Engineer: The target is an ABM domain-containing protein from Actinomyces: MITIIATFAVPEANRERFVELGRRLVAGSLAEVGNVSYQFVVSREDAGAFAFVEGWADAAAIDAHNASEHFTTLIPRLVELSDEAPVITQYEEV

The starting antibody Fv, numbered sequentially along each chain, is: VH: QVQLVQSGAEVKKPGASVKVSCKAFGYSFKSRRMHWVRQAPGQGLEWVGWINTKRGDTNYAQKFQGRVTMTRDTSISTAYMELSRLRSDDTAVYYCARWSKKEKDKKNRQYWGQGTMVTVSS VL: DIQMTQSPSSVSASVGDRVTIACRASQSIGLLANWYQQRPGKAPQLLIYAASLLASGVPSRFSGSGSGTDFTLTINSLQPEDFATYYCQQSYGGTYTFGGGTKLEIK

Structure prediction before any mutation:
């Protein structure tokens, strides 16, 4: 099991659109066979700090996700709404 | 118009420190990360790190951990990069850059400073 | 450690030619690859972000493609101003690694 935390910084003017597209990314990602979990959250301390907290069965599941239509269609749009490239970090359970 | 203006060239001896400044113009300082990139003469680009100019948090390339410090002064829209314990292979042009800003065409753009030559020689 | 391996290191071409430059990441970086142009004596300029998106003001003869580990920059119908050095870069994991560069020279 691999956990991914992807964080985005989003200016106020873009937040409503970002949430709309992010929810579509969640819906597509939850339908993937290799997906264990996929949660879209916002910081309680900073209304512009969003994250996707993701669980994947293995590296092959992540590769399939990165090649999916919803990922390849939605990620560029989410990046365009953001201040800069997201910070994406992968974790393994200890 | 967004513009980044860097401090002038520096000549330093091995073991010294250098602090390069980057002043931002055009209403963008607190909204984006400021990146630092260097280029040794005749060599490729090397990313040094970034600072979040709003929050002040930093991320440095592994190679520079423990020798680089990035700071900012929001009151004068200026970012700083300080490199300590200088060696001759730190001789390079040091650039500041801000990664993206939406334009009227809804596309990202980057703005780069003019570069600061730092020469380290005995 | 995400390495970006860029090829070729140099290429000689004529005005009007089509040129392709390749970049490989040491691990999957999704779509988080950028391309830069650097003219002699100038700061680098962003050409492509998110693998295929043109930066503001970049002519349509530039295009980018790829995902995962393999990325390509294509320049269709070279112009005199395109003779420069080109760099790929990953922006995954909050760090930014450049490729070694490709010098595009006039034939």
């Amino acid at each position: 099991m691999i956990t991914i935390i992807a964080t985005f910084a989003v200016p106020e003017a873009n937040r409503e659109r970002f949430v709309e597209l992010g929810r579509r990314l969640v819906a597509g990602s939850l339908a993937e066979v290799g997906n264990v979990s996929y949660q879209f959250v916002v910081s309680r301390e900073d209304a512009g700090a969003f994250a996707f907290v993701e669980g994947w069965a293995d590296a092959a599941a992540i590769d399939a996700h990165n090649a999916s239509e919803h990922f390849t269609t939605l990620i560029p749009r989410l990046v365009e709404l953001s201040d800069e490239a997201p910070v994406i970090t992968q974790y393994e359970e200890v | 118009q967004v513009q980044l203006v860097q401090s002038g060239a520096e000549v330093k001896k091995p073991g010294a420190s250098v602090k390069v400044s980057c002043k931002a113009f055009g209403y963008s300082f607190k909204s984006r990360r400021m990146h630092w990139v260097r280029q040794a003469p005749g060599q490729g680009l090397e990313w040094v790190g970034w600072i979040n100019t709003k929050r002040g948090d930093t991320n440095y390339a592994q190679k520079f951990q423990g020798r680089v410090t990035m700071t900012r002064d929001t009151s004068i829209s200026t970012a700083y990069m300080e490199l300590s314990r200088l060696r001759s292979d730190d001789t390079a042009v040091y650039y500041c850059a801000r990664w993206s800003k939406k334009e009227k065409d809804k596309k990202n753009r980057q703005y780069w400073g003019q570069g600061t030559m730092v020469t380290v020689s005995s | 450690d995400i390495q970006m391996t860029q090829s070729p290191s140099s290429v000689s071409a004529s005005v009007g030619d089509r040129v392709t430059i390749a970049c490989r990441a040491s691990q999957s970086i999704g779509l988080l690859a950028n391309w830069y142009q650097q003219r002699p004596g100038k700061a680098p300029q962003l050409l492509i972000y998110a693998a295929s998106l043109l930066a503001s003001g970049v002519p349509s003869r530039f295009s980018g493609s790829g995902s995962g580990t393999d990325f390509t920059l294509t320049i269709n119908s070279l112009q005199p101003e395109d003779f420069a050095t080109y760099y790929c870069q990953q922006s995954y994991g909050g760090t930014y690694t450049f490729g070694g560069g490709t010098k595009l020279e006039i034939k």

Analyst: Every structure and binding outcome here is a prediction, with no measurement behind it.

Engineer: What does VL Y92V do?

Analyst: The tyrosine, in CDR-L3, lies against target I88 and hydrogen-bonds to Q90. With valine, predicted binding is far weaker. No reliable pose emerges, but valine lacks the reach and hydroxyl that those contacts probably need.

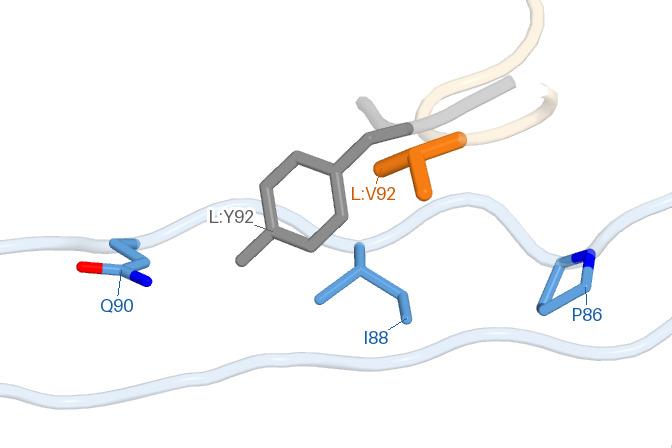
VL Y92V is shown near target P86, I88 and Q90, with the old side chain gray, the new one orange and target residues blue. The close-ups each come from a single predicted structure, whose polar contacts are dashed; the text follows the consensus of the predictions, so the two can differ.

Engineer: And VH K102H, in CDR-H3?

Analyst: The lysine rests on target E80 and hydrogen-bonds to its backbone. This design comes out behind in the prediction. Its placement is too uncertain to show why.

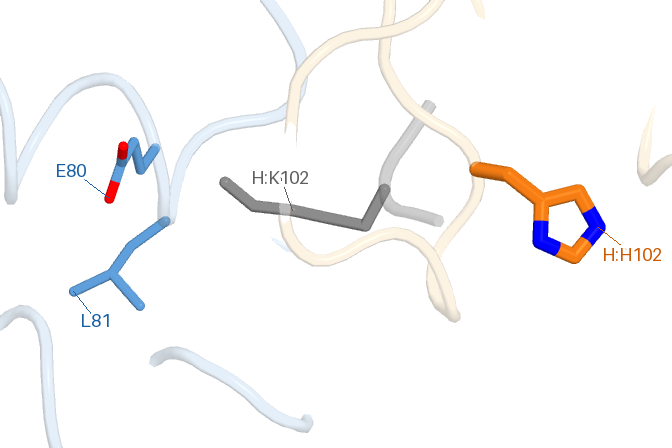
VH K102H is overlaid on the earlier design's pose, beside target E80 and L81.

Engineer: What about VL L31M with VL L32V, both in CDR-L1?

Analyst: L31 touches target F71 and P76, while L32 touches P86 and I88. Predicted affinity is lower. With paired changes and no dependable pose, neither can be singled out.

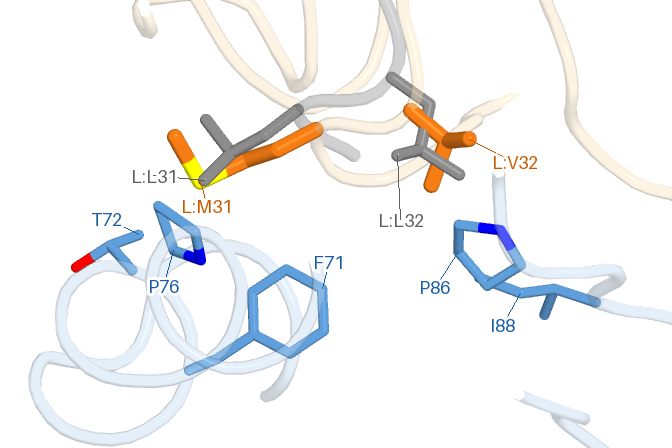
VL L31M and L32V appear with target F71, T72, P76, P86 and I88.

Engineer: How about VH R33K with VL G93A?

Analyst: R33, in CDR-H1, forms a salt bridge with target E84, and G93, in CDR-L3, grazes V87 and I88. The design is expected to be a weaker binder. Its pose is unresolved, so a poorer salt bridge or a cramped loop is only a guess.

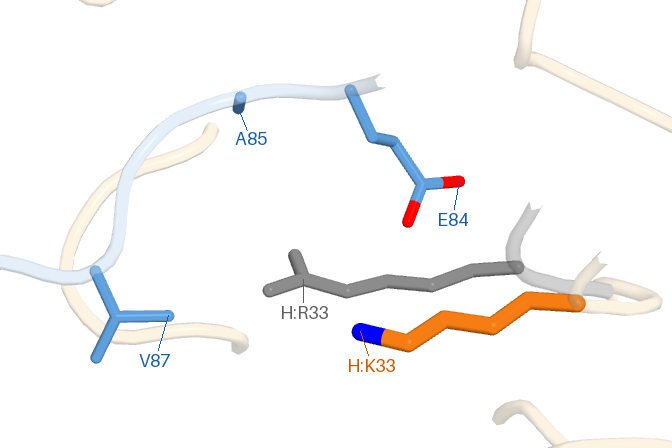
VH R33K is shown with target E84, A85 and V87.

Engineer: What happens with VH K102D and VL L32F together?

Analyst: K102 contacts target E80, and L32 sits against P86 and I88. Predicted binding is stronger, and both changes enter the baseline. D102 makes no lasting contact, while F32 keeps the leucine's partners and adds target F71 and I75. Elsewhere, VH R33 and W50 meet target V87, and VH K54 forms a salt bridge with D46. The ring plausibly fills a hydrophobic patch between helix and strand, though its effect is not isolated.

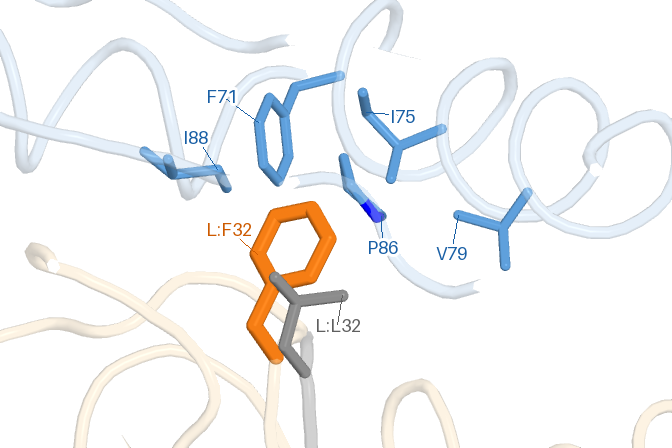
VL L32F is drawn among target F71, I75, V79, P86 and I88.

Engineer: From there, what about VL F32V with VL Y96Q?

Analyst: F32 covers that patch, and Y96, in CDR-L3, brushes target P86 and V87. The design comes out far behind in the prediction. V32 only skims target A85 and I88, and Q96 has no stable partner. VH W50 leaves target V87, and hydrogen bonds from VH R33 to A85 and VL Y49 to E80 disappear. New contacts from VL L31 and Y92 apparently cannot compensate. Losing either ring could be responsible.

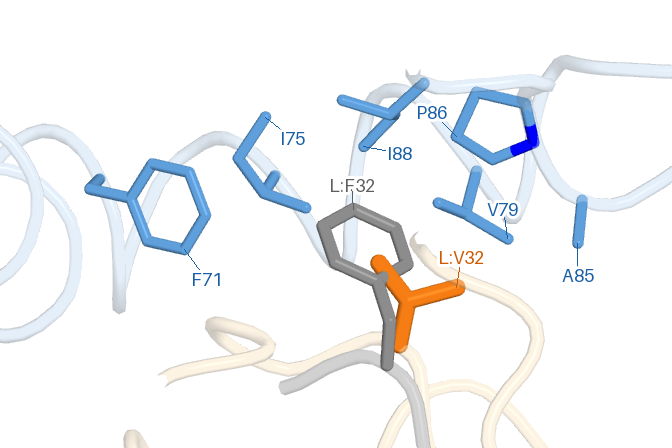
VL F32V appears with target F71, I75, A85, P86 and I88.

Engineer: And VL L53N, in CDR-L2?

Analyst: The leucine leans on target E80. Predicted affinity is much lower. Asparagine just grazes target P76, and although VH K101 gains contact with E80, the VH contacts with V87 and D46 go. A nonpolar side chain probably seats better against this helix.

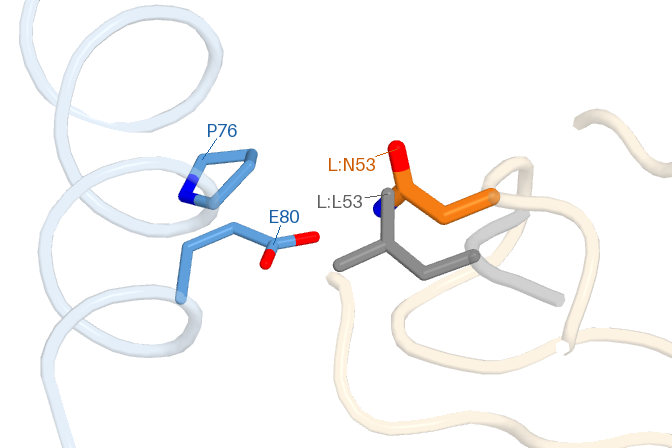
VL L53N is shown beside target P76 and E80.

Engineer: What does VL G94T do?

Analyst: This CDR-L3 glycine shares a backbone-to-backbone hydrogen bond with target I88. The design comes out ahead in the prediction and becomes the baseline. Threonine rests against target T89. That contact may help, or replacing a flexible glycine may steady the loop beside the target's strand.

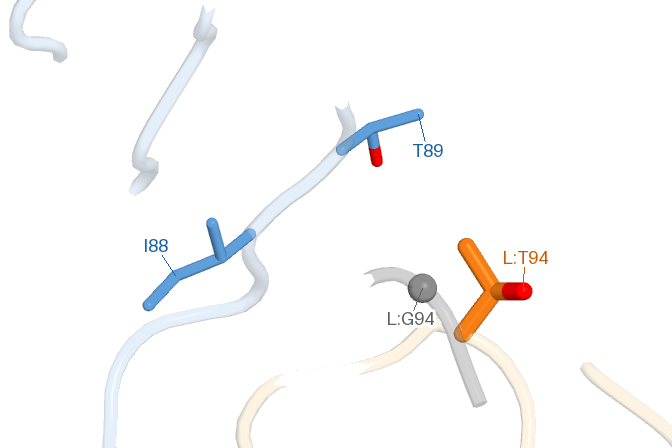
VL G94T is drawn with target I88 and T89.

Engineer: And VL T94Y at the same position?

Analyst: The threonine's partner is target T89. Predicted binding is about the same, so T94 stays. Tyrosine holds no consistent contact, which suggests that the earlier gain owes more to replacing glycine than to touching T89.

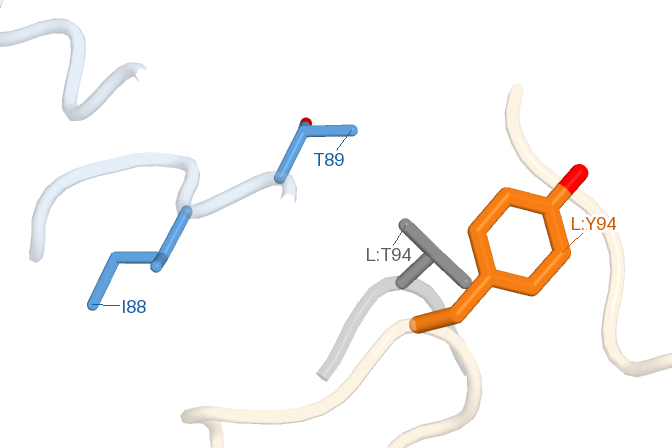
VL T94Y appears beside target I88 and T89.

Engineer: How does VL Y96F fare?

Analyst: The tyrosine only brushes target P86. Predicted affinity is lower. Phenylalanine makes no persistent contact, while VL Y49 picks up target E80. The contacts do not explain why losing the hydroxyl matters.

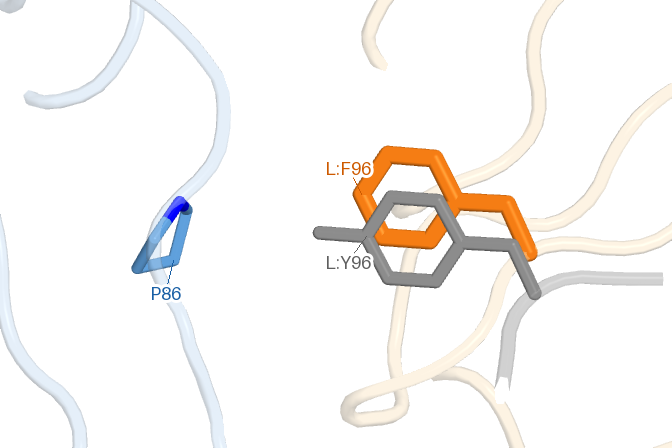
VL Y96F is shown near target P86.

Engineer: What about VH R32H with VL S91I?

Analyst: R32, in CDR-H1, lies against target D83, forming a salt bridge and a hydrogen bond to its backbone. S91, in CDR-L3, lightly touches A85 and P86. This is expected to be a weaker binder. Histidine still meets D83 but loses both polar interactions, I91 skims A85, and VL L31 loses target F71. The missing charge pair is a plausible cause, though the bulkier isoleucine may contribute.

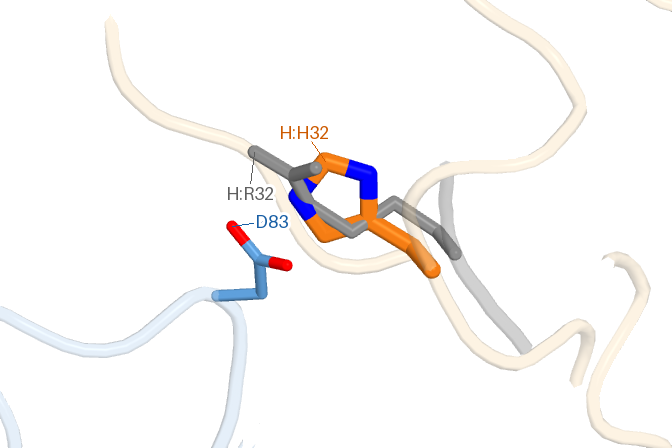
VH R32H is drawn with target D83.

Engineer: And VL S28Y, in CDR-L1?

Analyst: The serine hydrogen-bonds to target N66. Predicted binding is much weaker. Tyrosine lies against target D63 instead, probably because it is too long to place its hydroxyl where serine does.

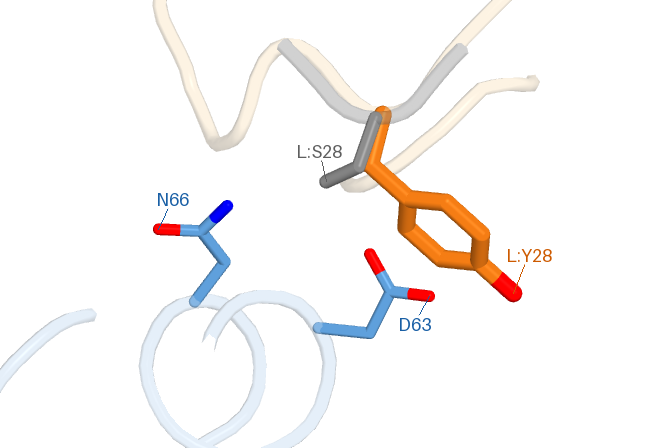
VL S28Y appears with target D63 and N66.

Engineer: What does VL L53N do now that the baseline carries VL T94?

Analyst: Here the leucine sits against target P76. Again the design falls far behind in the prediction. Asparagine makes only glancing contact with P76 and E80. VH K101 gains a salt bridge to target E80, and VL F32 reaches V79 as VL Y49 loses it. The repeat supports a need for leucine's nonpolar surface.

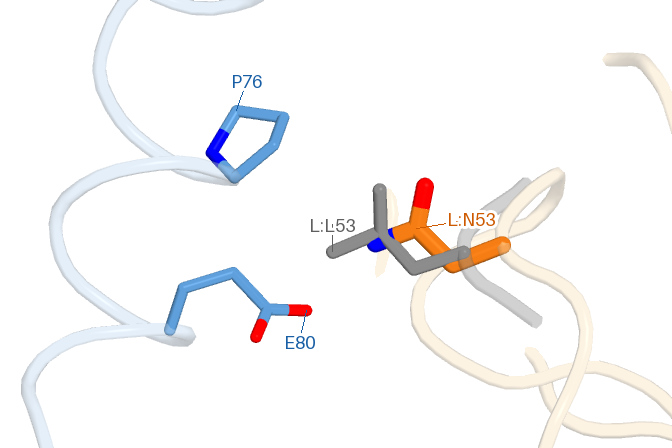
VL L53N is drawn near target P76 and E80.

Engineer: How about VL L31V?

Analyst: The leucine contacts target F71, T72 and P76. Predicted affinity is far higher, making this the baseline. Valine settles against target T72, I75 and P76. VL A50 also meets P76, VL Y92 hydrogen-bonds to N66, and VH N108 to the backbone of E80. The shorter, branched side chain may let the surrounding loops fit the helices more closely.

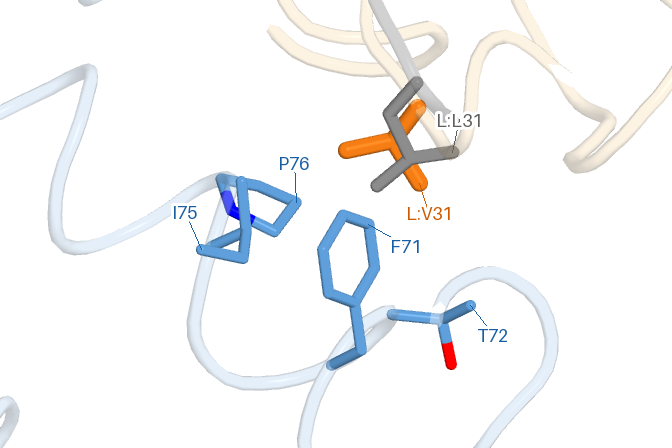
VL L31V is shown with target F71, T72, I75 and P76.

Engineer: And VH K101R, in CDR-H3?

Analyst: The lysine hydrogen-bonds to the backbone of target E80 and S82. Predicted binding is essentially unchanged, and K101 stays. Arginine makes the same bonds, so either long, positive donor seems to serve.

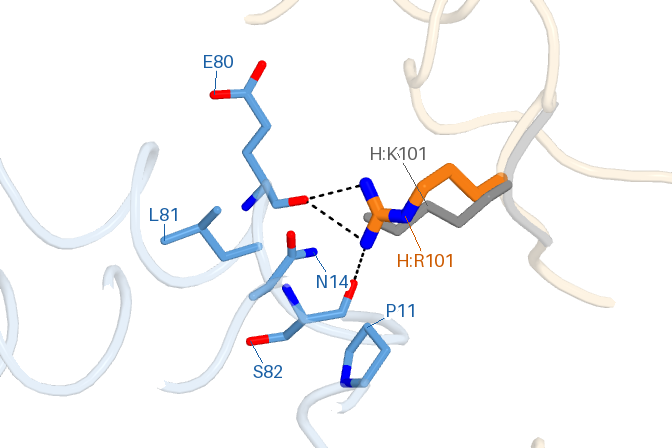
VH K101R appears with target E80, L81 and S82.

Engineer: Which design is best overall?

Analyst: The one carrying VH K102D and VL L31V, L32F and G94T. It has a confidently modelled interface and is expected to be a far stronger binder than the start: VH: QVQLVQSGAEVKKPGASVKVSCKAFGYSFKSRRMHWVRQAPGQGLEWVGWINTKRGDTNYAQKFQGRVTMTRDTSISTAYMELSRLRSDDTAVYYCARWSKDEKDKKNRQYWGQGTMVTVSS VL: DIQMTQSPSSVSASVGDRVTIACRASQSIGVFANWYQQRPGKAPQLLIYAASLLASGVPSRFSGSGSGTDFTLTINSLQPEDFATYYCQQSYGTTYTFGGGTKLEIK

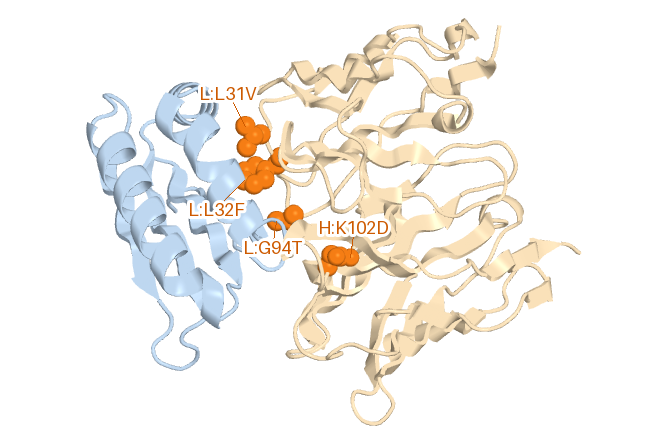
The whole final complex shows the target in pale blue, the binder in pale orange and side chains that differ from the start as orange spheres.

Engineer: So what does this target want from a binder?

Analyst: The predictions favor closely fitted nonpolar side chains against the target's F71 to E80 helical stretch and nearby P86 and I88. That means a compact valine at VL 31, leucine at VL 53 and probably phenylalanine at VL 32, though that position only changes alongside others. Along the strand, they favor tyrosine at VL 92, reaching I88 and Q90, and threonine or tyrosine over glycine at VL 94.

The target's acidic loops appear to suit positive partners: VH R32 for D83, VH R33 for E84 and VH K54 for D46. VH H35 and W99 also meet E84, though neither is varied. Lysine or arginine at VH 101 can donate hydrogen bonds to the target's backbone.

The predictions disfavor valine at VL 92, asparagine at VL 53, a bulky tyrosine at VL 28 and removal of the VL Y96 hydroxyl. Less certainly, since the evidence comes from paired changes, they also disfavor shrinking VL 32 or replacing either CDR-H1 arginine.